Scientist: The target is the putative phospholipid-binding lipoprotein MlaA from Fundidesulfovibrio: MLVLALALAAQGCARKQAAAPLDPEDAPSAQIADPAEPWNRFWFGFNDVFFTYLGQPFSKGYKAVLPQYARDRIENIYSNALFPVRFLNAVFQLRPDKASRELGRFIVNSSFGLGGFLDLAASDKKLQPQSLDFGQTLGVWGADHGFYLVLPILGPSSLRDGFGMAVDATLQPTTYVDVPYLLTAGLYGAGRVNRLPEMIDLYMEIKRSAVEPYTAVRDAYAQLRERQVRQALAGAWYAPQAGEQAPAAPAAP

The starting nanobody, numbered sequentially along its chain, is: EVQLLESGGGEVQPGGSLRLSCAASGFTFVTYDMSWYRQAPGKQREWVSTISFDGKADYAESVKGRFTISRDNAKNTLYLQMSSLRAEDTAVYYCAALFYFPMPYGGKDQVDDDYWGQGTLVTVKP

Computed backbone of the complex, before any changes:
């Protein structure tokens, strides 16, 4: 007990402090530095025009043609294809529990789930979906956001997460296999297009309800990524416990 | 500073109605799915209802048809309209924010409830 505690403390001293605890009074504001705000506002405006005049009509037409069941099937296949990226990030975070969950999900959904067509693993409470990417992994290693970036078409990002996206692309096996460009673009393009309707619906709701949509999206992005890092650290053997907080709220059903 | 402030609780006779409110501040309300939970004396906290950012609602079987959840994203406020109240509905009701953000590169996350209110007591007198 004491020797293990000293070893964990020594490892903690060699690492940047993890995300703040969940206590609202002690939690840091979900802030991200925005030193390139004029550049970001320009691309935000570009994205606004793009999604309002092309994205929204597309989203309505896409949902009219493809029922929710079909869209869920496409999402399951796409998510199953991204398994290697999630698995490797779980390994990079030194989380064998998460890595084994990703492997179990992949085996179940690839075999009994017809190649990912059905997410049968989601019915098992121990095989629930999880978010894993290299931007999150960098956050687990102690990197903060850096600064806020709005990417054309891709939307909100940051220095850390932009670099993380590039690394994630190198983690995909199709990067190293001689696969025809049309097949690669078709798979990942279809998956990304399938996710657009919900993202566009959320963006339009932010525009309708927020006084200043730019800052609302920026703050929502920062909150998302900070939470994903905090959740990645939760239960990790090497992470400082967040003051052994009072029991978390019951998990959503 | 994140705050969830419940209000509207009180005493009511069986078969009566109450409307609970939860005012939220300090976070981007529209990006959260909002929930109501309740905890009866001596029992574990139980889920009551959840509403997504776009208004899609789901209910526990024990309250389906009697309770209605709604939200006003412009006012950062969550509501629970309770009708046909029974003695077993007596509990402290909590507002909770469930983090959710459907971004193309972020994927769909399972997230524990992160923000909780202080609770408001609802008592149904026999």
């Amino acid at each position: 007990m004491l020797v293990l505690a000293l070893a964990l403390a020594a490892q903690g001293c060699a690492r940047k402090q993890a995300a703040a605890p969940l206590d609202p009074e002690d939690a840091p504001s979900a802030q991200i530095a925005d030193p390139a705000e004029p550049w970001n506002r320009f691309w935000f405006g570009f994205n606004d025009v793009f999604f309002t005049y092309l994205g929204q009509p597309f989203s309505k037409g896409y949902k009219a043609v493809l029922p929710q069941y079909a869209r869920d099937r496409i999402e399951n296949i796409y998510s199953n294809a991204l398994f290697p990226v999630r698995f490797l990030n779980a390994v990079f975070q030194l989380r064998p529990d998460k890595a084994s969950r990703e492997l179990g999900r992949f085996i179940v959904n690839s075999s009994f789930g017809l190649g990912g067509f059905l997410d049968l693993a989601a019915s098992d409470k121990k095989l629930q979906p999880q978010s894993l990417d290299f931007g999150q992994t960098l956050g687990v290693w102690g990197a903060d956001h850096g600064f806020y970036l709005v990417l054309p078409i891709l939307g909100p990002s940051s220095l850390r997460d932009g670099f993380g996206m590039a690394v994630d692309a190198t983690l995909q096996p199709t990067t190293y296999v001689d696969v025809p460009y049309l097949l690669t673009a078709g798979l990942y393009g279809a998956g990304r297009v399938n996710r657009l309707p919900e993202m566009i619906d959320l963006y339009m709701e932010i525009k309708r309800s927020a006084v200043e949509p730019y800052t609302a999206v920026r703050d929502a992005y920062a909150q998302l990524r900070e939470r994903q890092v905090r959740q990645a650290l939760a239960g990790a053997w090497y992470a400082p416990q967040a003051g052994e907080q009072a029991p978390a709220a019951p998990a959503a059903p | 500073e994140v705050q969830l402030l419940e209000s509207g609780g009180g005493e009511v006779q069986p078969g009566g109605s109450l409307r609970l409110s939860c005012a939220a501040s300090g976070f981007t309300f529209v990006t959260y799915d909002m929930s109501w939970y309740r905890q009866a004396p001596g029992k574990q906290r139980e889920w009551v209802s959840t509403i997504s950012f776009d208004g899609k609602a789901d209910y526990a079987e024990s309250v389906k048809g009697r309770f209605t959840i709604s939200r006003d994203n412009a006012k950062n406020t969550l509501y629970l309209q309770m009708s046909s109240l029974r003695a077993e509905d007596t509990a402290v009701y909590y507002c909770a924010a469930l983090f959710y953000f459907p971004m193309p590169y972020g994927g769909k996350d399972q997230v524990d409830d992160d923000y909780w209110g202080q609770g408001t007591l609802v008592t149904v007198k026999p």

Colleague: All the structures are computed, so every effect on binding is a prediction rather than a measurement.

Scientist: What does L98I+F101Y+D109H do in the nanobody's CDR3?

Colleague: It is predicted to be neutral, so the starting sequence remains the template, the design we build on. Y101 keeps the phenylalanine's contacts with target L202 and L224 but loses A220. Position 109 gives up a hydrogen bond to target Q228 and only grazes S131, while 98 has no steady contact either way. The pose shifts, bringing binder D113 against target Q231 and binder D54 near the like-charged target D201.

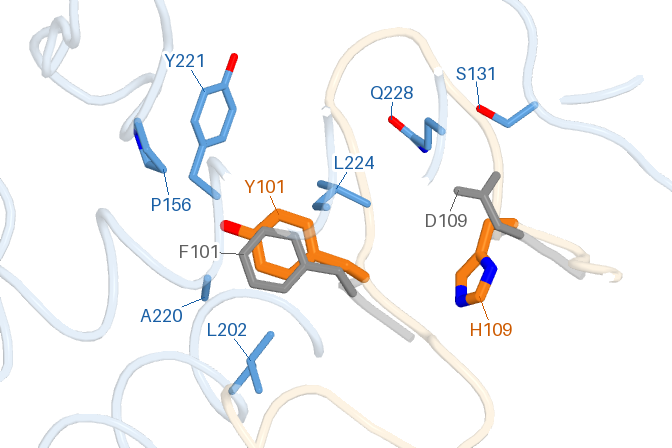
F101Y and D109H near target S131, L202, L224 and Q228, with old side chains gray, new ones orange and target residues blue. These views use one predicted model apiece and draw its polar contacts as dashes; the discussion ignores those that don't recur across predictions.

Scientist: And V111K, in the same loop?

Colleague: Predicted affinity is higher, and this becomes the template. Valine rests against target R227 and Q231, whereas lysine has no steady partner. Binder Q110 now lies against Q231, and binder T28 loses target A220 and Q223. The loop may settle better without valine, but the contacts alone don't explain the gain.

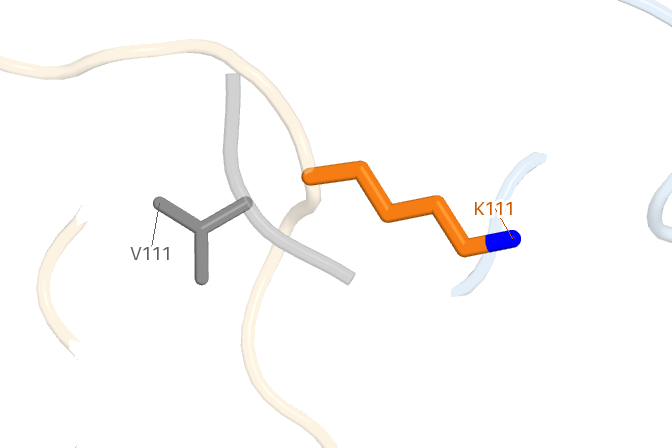
V111K, with the old binder overlaid on the new pose and no target residue close enough to draw.

Scientist: How does M103F+P104Q+Q110D fare?

Colleague: It is a poorer predicted binder and is set aside. In CDR3, residue 103 moves from target L224 to P156, and 104 trades contact with target M199 for a hydrogen bond to the P156 backbone. Residue 110 leaves target Q231 for a salt bridge with target R101. The new polar contacts may not repay the lost hydrophobic ones, though no single substitution can be blamed.

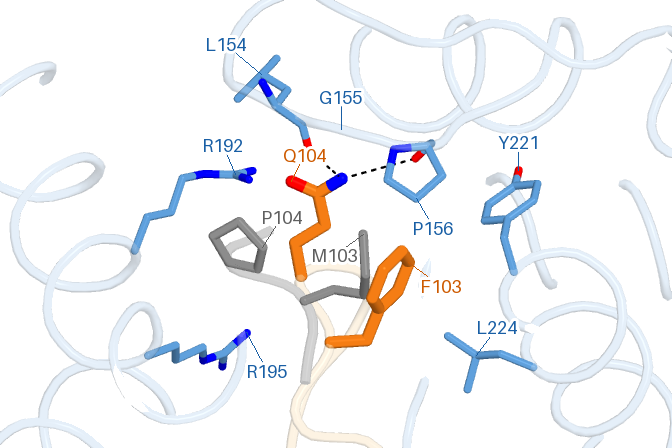
M103F and P104Q near target P156, R195, Y221 and L224.

Scientist: What about Y115K, at the end of CDR3?

Colleague: That is predicted to diminish binding, so Y115 stays. Neither side chain contacts the target steadily, but binder Q110 loses its packing against target Q231. The effect may be indirect, with tyrosine supporting the loop's shape.

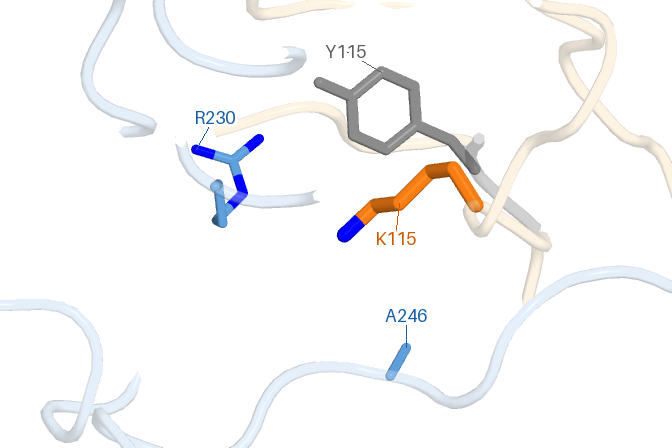
Y115K with target R230 and A246.

Scientist: What happens with P102Q+Y105R+Q110Y?

Colleague: Predicted affinity is lower, and the template stands. Binder P102 nestles against target E198, M199 and L202, while glutamine, in a shifted pose, meets R227 instead. R105 forms salt bridges with target D72, E75 and E198, where tyrosine only brushes R192 and R195. Residue 110 moves from target Q231 to Q128. Added salt bridges, it seems, need not compensate for disturbing a fitted loop.

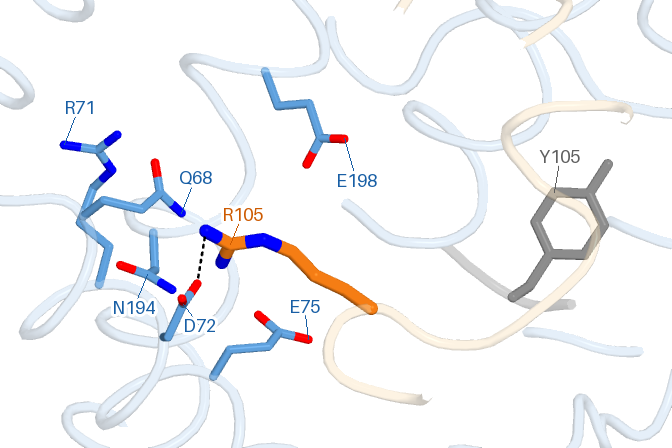
Y105R near target D72, E75 and E198, with the old binder overlaid on the new pose.

Scientist: And V30M+Y100F+D109N?

Colleague: This step is predicted to be deleterious and isn't kept. In CDR1, the longer M30 retains target I206 but leaves E205 for S209 and A210. In CDR3, F100 lacks tyrosine's hydroxyl and loses the hydrogen bond to target E198, while 109 makes only glancing contacts before and after. The missing bond is a plausible cost, but this step doesn't isolate it.

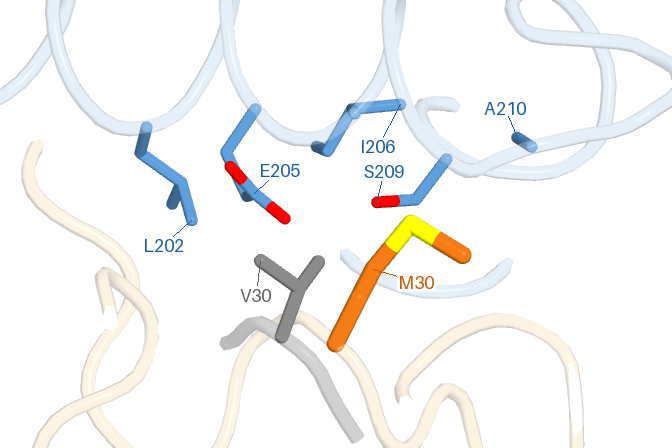
V30M beside target E205, I206, S209 and A210.

Scientist: What does F53I do in CDR2?

Colleague: It is predicted to bind far worse, so F53 stays. The phenyl ring lies across helical target residues D201, L202 and E205, and with isoleucine the nanobody cannot be placed reliably at all. Hydrophobicity alone seems insufficient: a broad, flat ring can probably cover the leucine and the carbon portions of its acidic neighbors as a smaller, branched chain cannot.

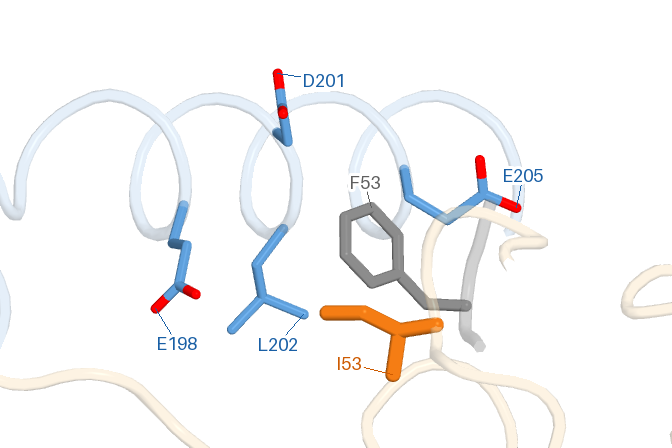
F53I with target E198, D201, L202 and E205.

Scientist: How about V30P+S52R+D113P?

Colleague: Together they are predicted to boost binding, and all three enter the template. In CDR2, S52 has no steady contact, but arginine reaches target E198 to form a salt bridge. P30 keeps valine's contacts with target E205 and I206, and CDR3 position 113 remains without a steady partner. The salt bridge is the most visible explanation, though the prolines may also help by stiffening their loops.

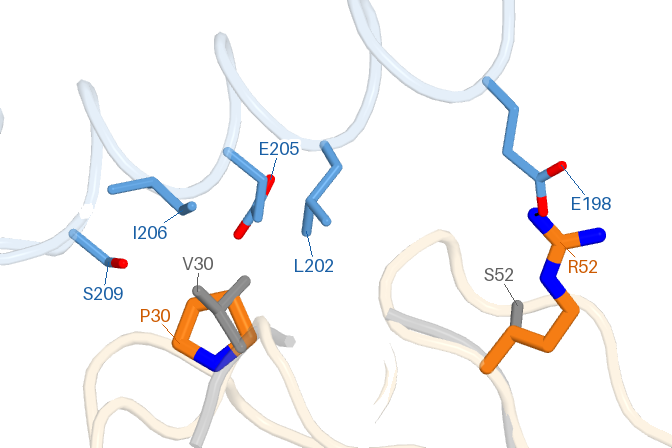
V30P and S52R near target E198, L202, E205 and I206.

Scientist: Back in CDR3, what comes of P104L?

Colleague: Predicted affinity is about the same, so P104 is retained. Proline touches target M199 and has a backbone hydrogen bond to R195. Leucine spreads over target L154, R195, L196 and M199, with a backbone bond to R192 instead. Its wider contact may be offset by losing proline's rigidity.

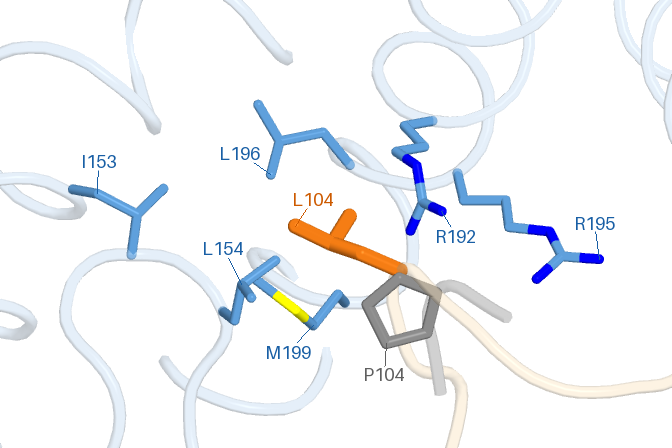
P104L among target L154, R192, R195, L196 and M199.

Scientist: And T31I+F53N+P104W?

Colleague: That is a much poorer predicted binder, and it is dropped. In CDR1, I31 adds target E205 to its I206 contact, and W104 reaches target L154, R192 and L196 as well as M199. But N53 only skims target L202, where phenylalanine covers E198, D201 and L202. The pose shifts, breaking the salt bridge from binder R52 to E198 and the hydrogen bond from binder N73 to E205. Given F53I, losing the ring is the likeliest cause.

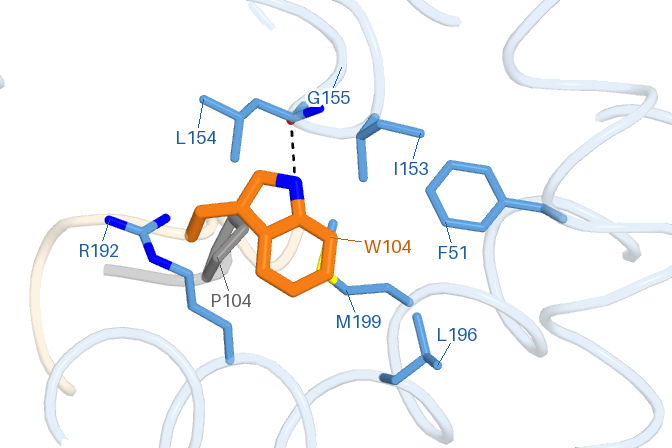
P104W near target L154, R192, L196 and M199.

Scientist: What does F99Y do in CDR3?

Colleague: It is predicted to bind about equally well, leaving the template unchanged. Tyrosine keeps target L224 and R227 but loses A220 and Q223. Binder T28 picks those up, while its CDR1 neighbors P30, T31 and Y32 lose contacts. The exchanges appear to roughly cancel.

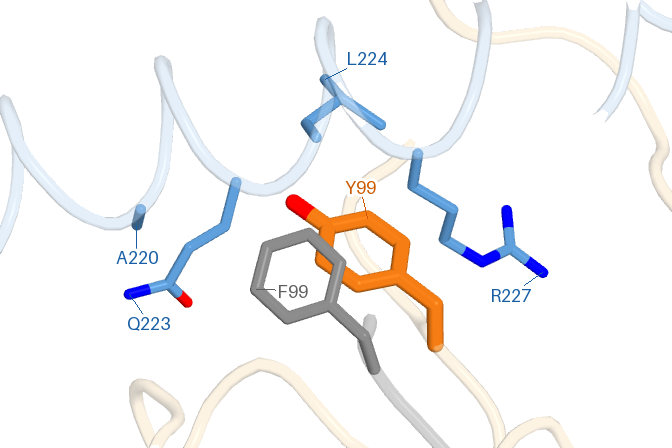
F99Y beside target A220, Q223, L224 and R227.

Scientist: How about D109E?

Colleague: The substitution is predicted to be neutral and isn't carried forward. Aspartate makes faint contacts around target S131 and Q228, and the longer glutamate leans on target Q130. With the charge preserved at a loosely engaged position, little seems to be at stake.

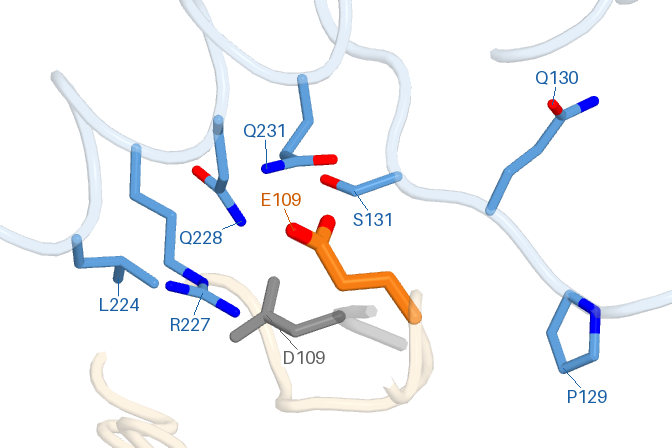
D109E near target Q130, S131, Q228 and Q231.

Scientist: What happens with K111G?

Colleague: It gives a better predicted binder, which becomes the template. Neither residue has a steady target contact, and binder N73 and Q110 lose packing against target E205 and Q231, respectively, so contacts don't account for the gain. Since predictions favor lysine over valine and glycine over lysine, backbone freedom may matter more here than a side chain.

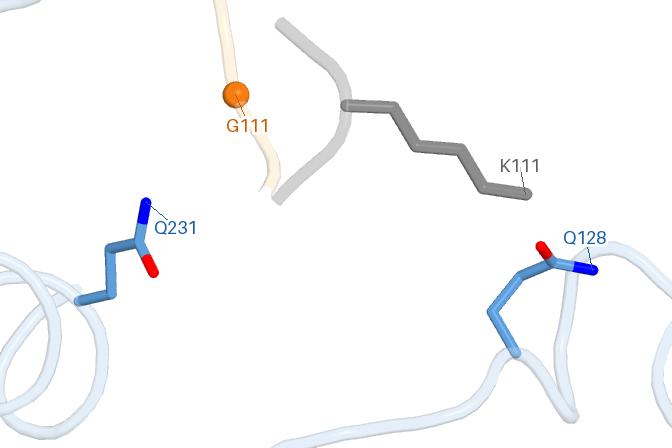
K111G with target Q128 and Q231.

Scientist: And G26R+F53H+P104K?

Colleague: Predicted affinity is far lower, so the template holds. CDR1 position 26 has no steady contact either way, and K104 meets target R195 where proline now just brushes M199. H53 loses phenylalanine's seat on the helix, keeping only a faint touch on target E198. Binder R52 also loses its salt bridge to E198. Histidine may be too small and polar, consistent with the other variants at 53, though the accompanying substitutions could contribute.

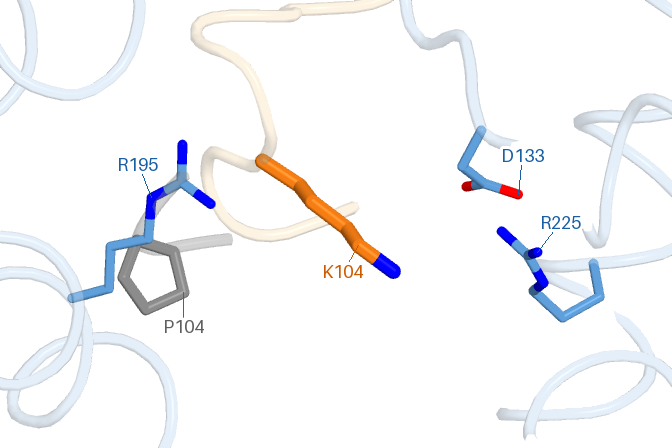
P104K near target D133, R195 and R225, with the old binder overlaid on the new pose.

Scientist: What about F101T?

Colleague: It is predicted to bind worse, and F101 stays. The ring contacts target P156, L202, A220, Y221 and L224, whereas threonine keeps only L224. The pose shifts, and binder P102 loses L202. A small polar side chain probably leaves this largely hydrophobic patch underfilled, while tyrosine, tolerated in the first step, preserves the ring.

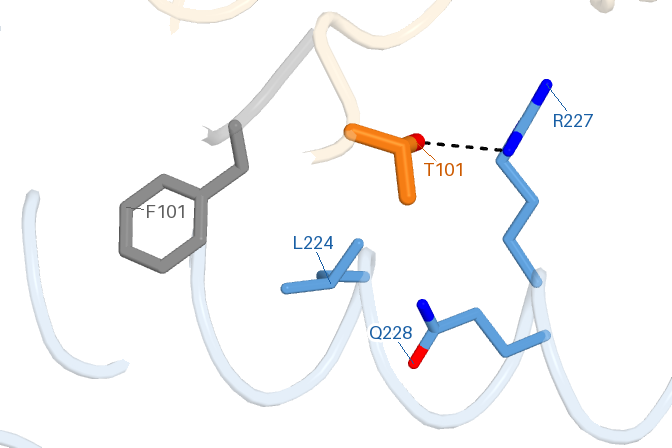
F101T near target L224, R227 and Q228, with the old binder overlaid on the new pose.

Scientist: Which design is best overall?

Colleague: The one carrying V30P+S52R+V111G+D113P relative to the start. It is predicted to bind far better, with a confidently modeled interface: EVQLLESGGGEVQPGGSLRLSCAASGFTFPTYDMSWYRQAPGKQREWVSTIRFDGKADYAESVKGRFTISRDNAKNTLYLQMSSLRAEDTAVYYCAALFYFPMPYGGKDQGDPDYWGQGTLVTVKP

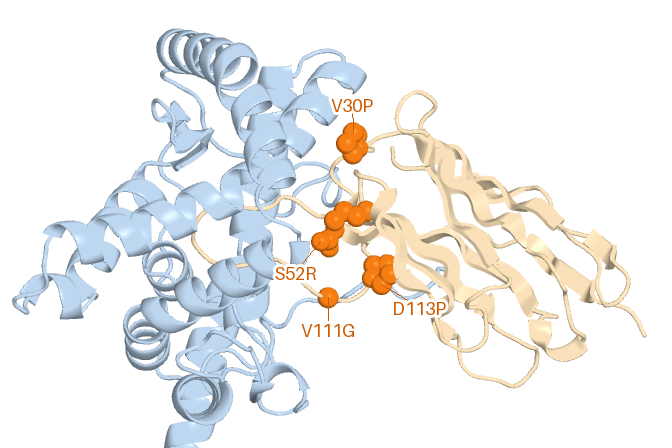
The whole final complex, with the target pale blue, the binder pale orange and side chains that differ from the start as orange spheres.

Scientist: So what does this target want from a binder?

Colleague: The predictions favor aromatic rings laid against its helices: above all binder F53 over target D201, L202 and E205, then binder F101 among target L202, A220, Y221 and L224. Binder position 99 accepts phenylalanine or tyrosine. Around target E198, they favor the binder's positively charged R52, hydrogen-bonding Y100 and compact P102, though that evidence comes from combined substitutions, as it does for prolines at 30 and 113. The modeled interface also pairs binder D114 with target R227.

Elsewhere in the binder, they favor glycine at 111 and tyrosine at 115, while leucine at 104 or glutamate at 109 adds little. They argue against smaller replacements for the rings at 53 and 101, and against trading fitted hydrophobic contacts in CDR3 for extra salt bridges.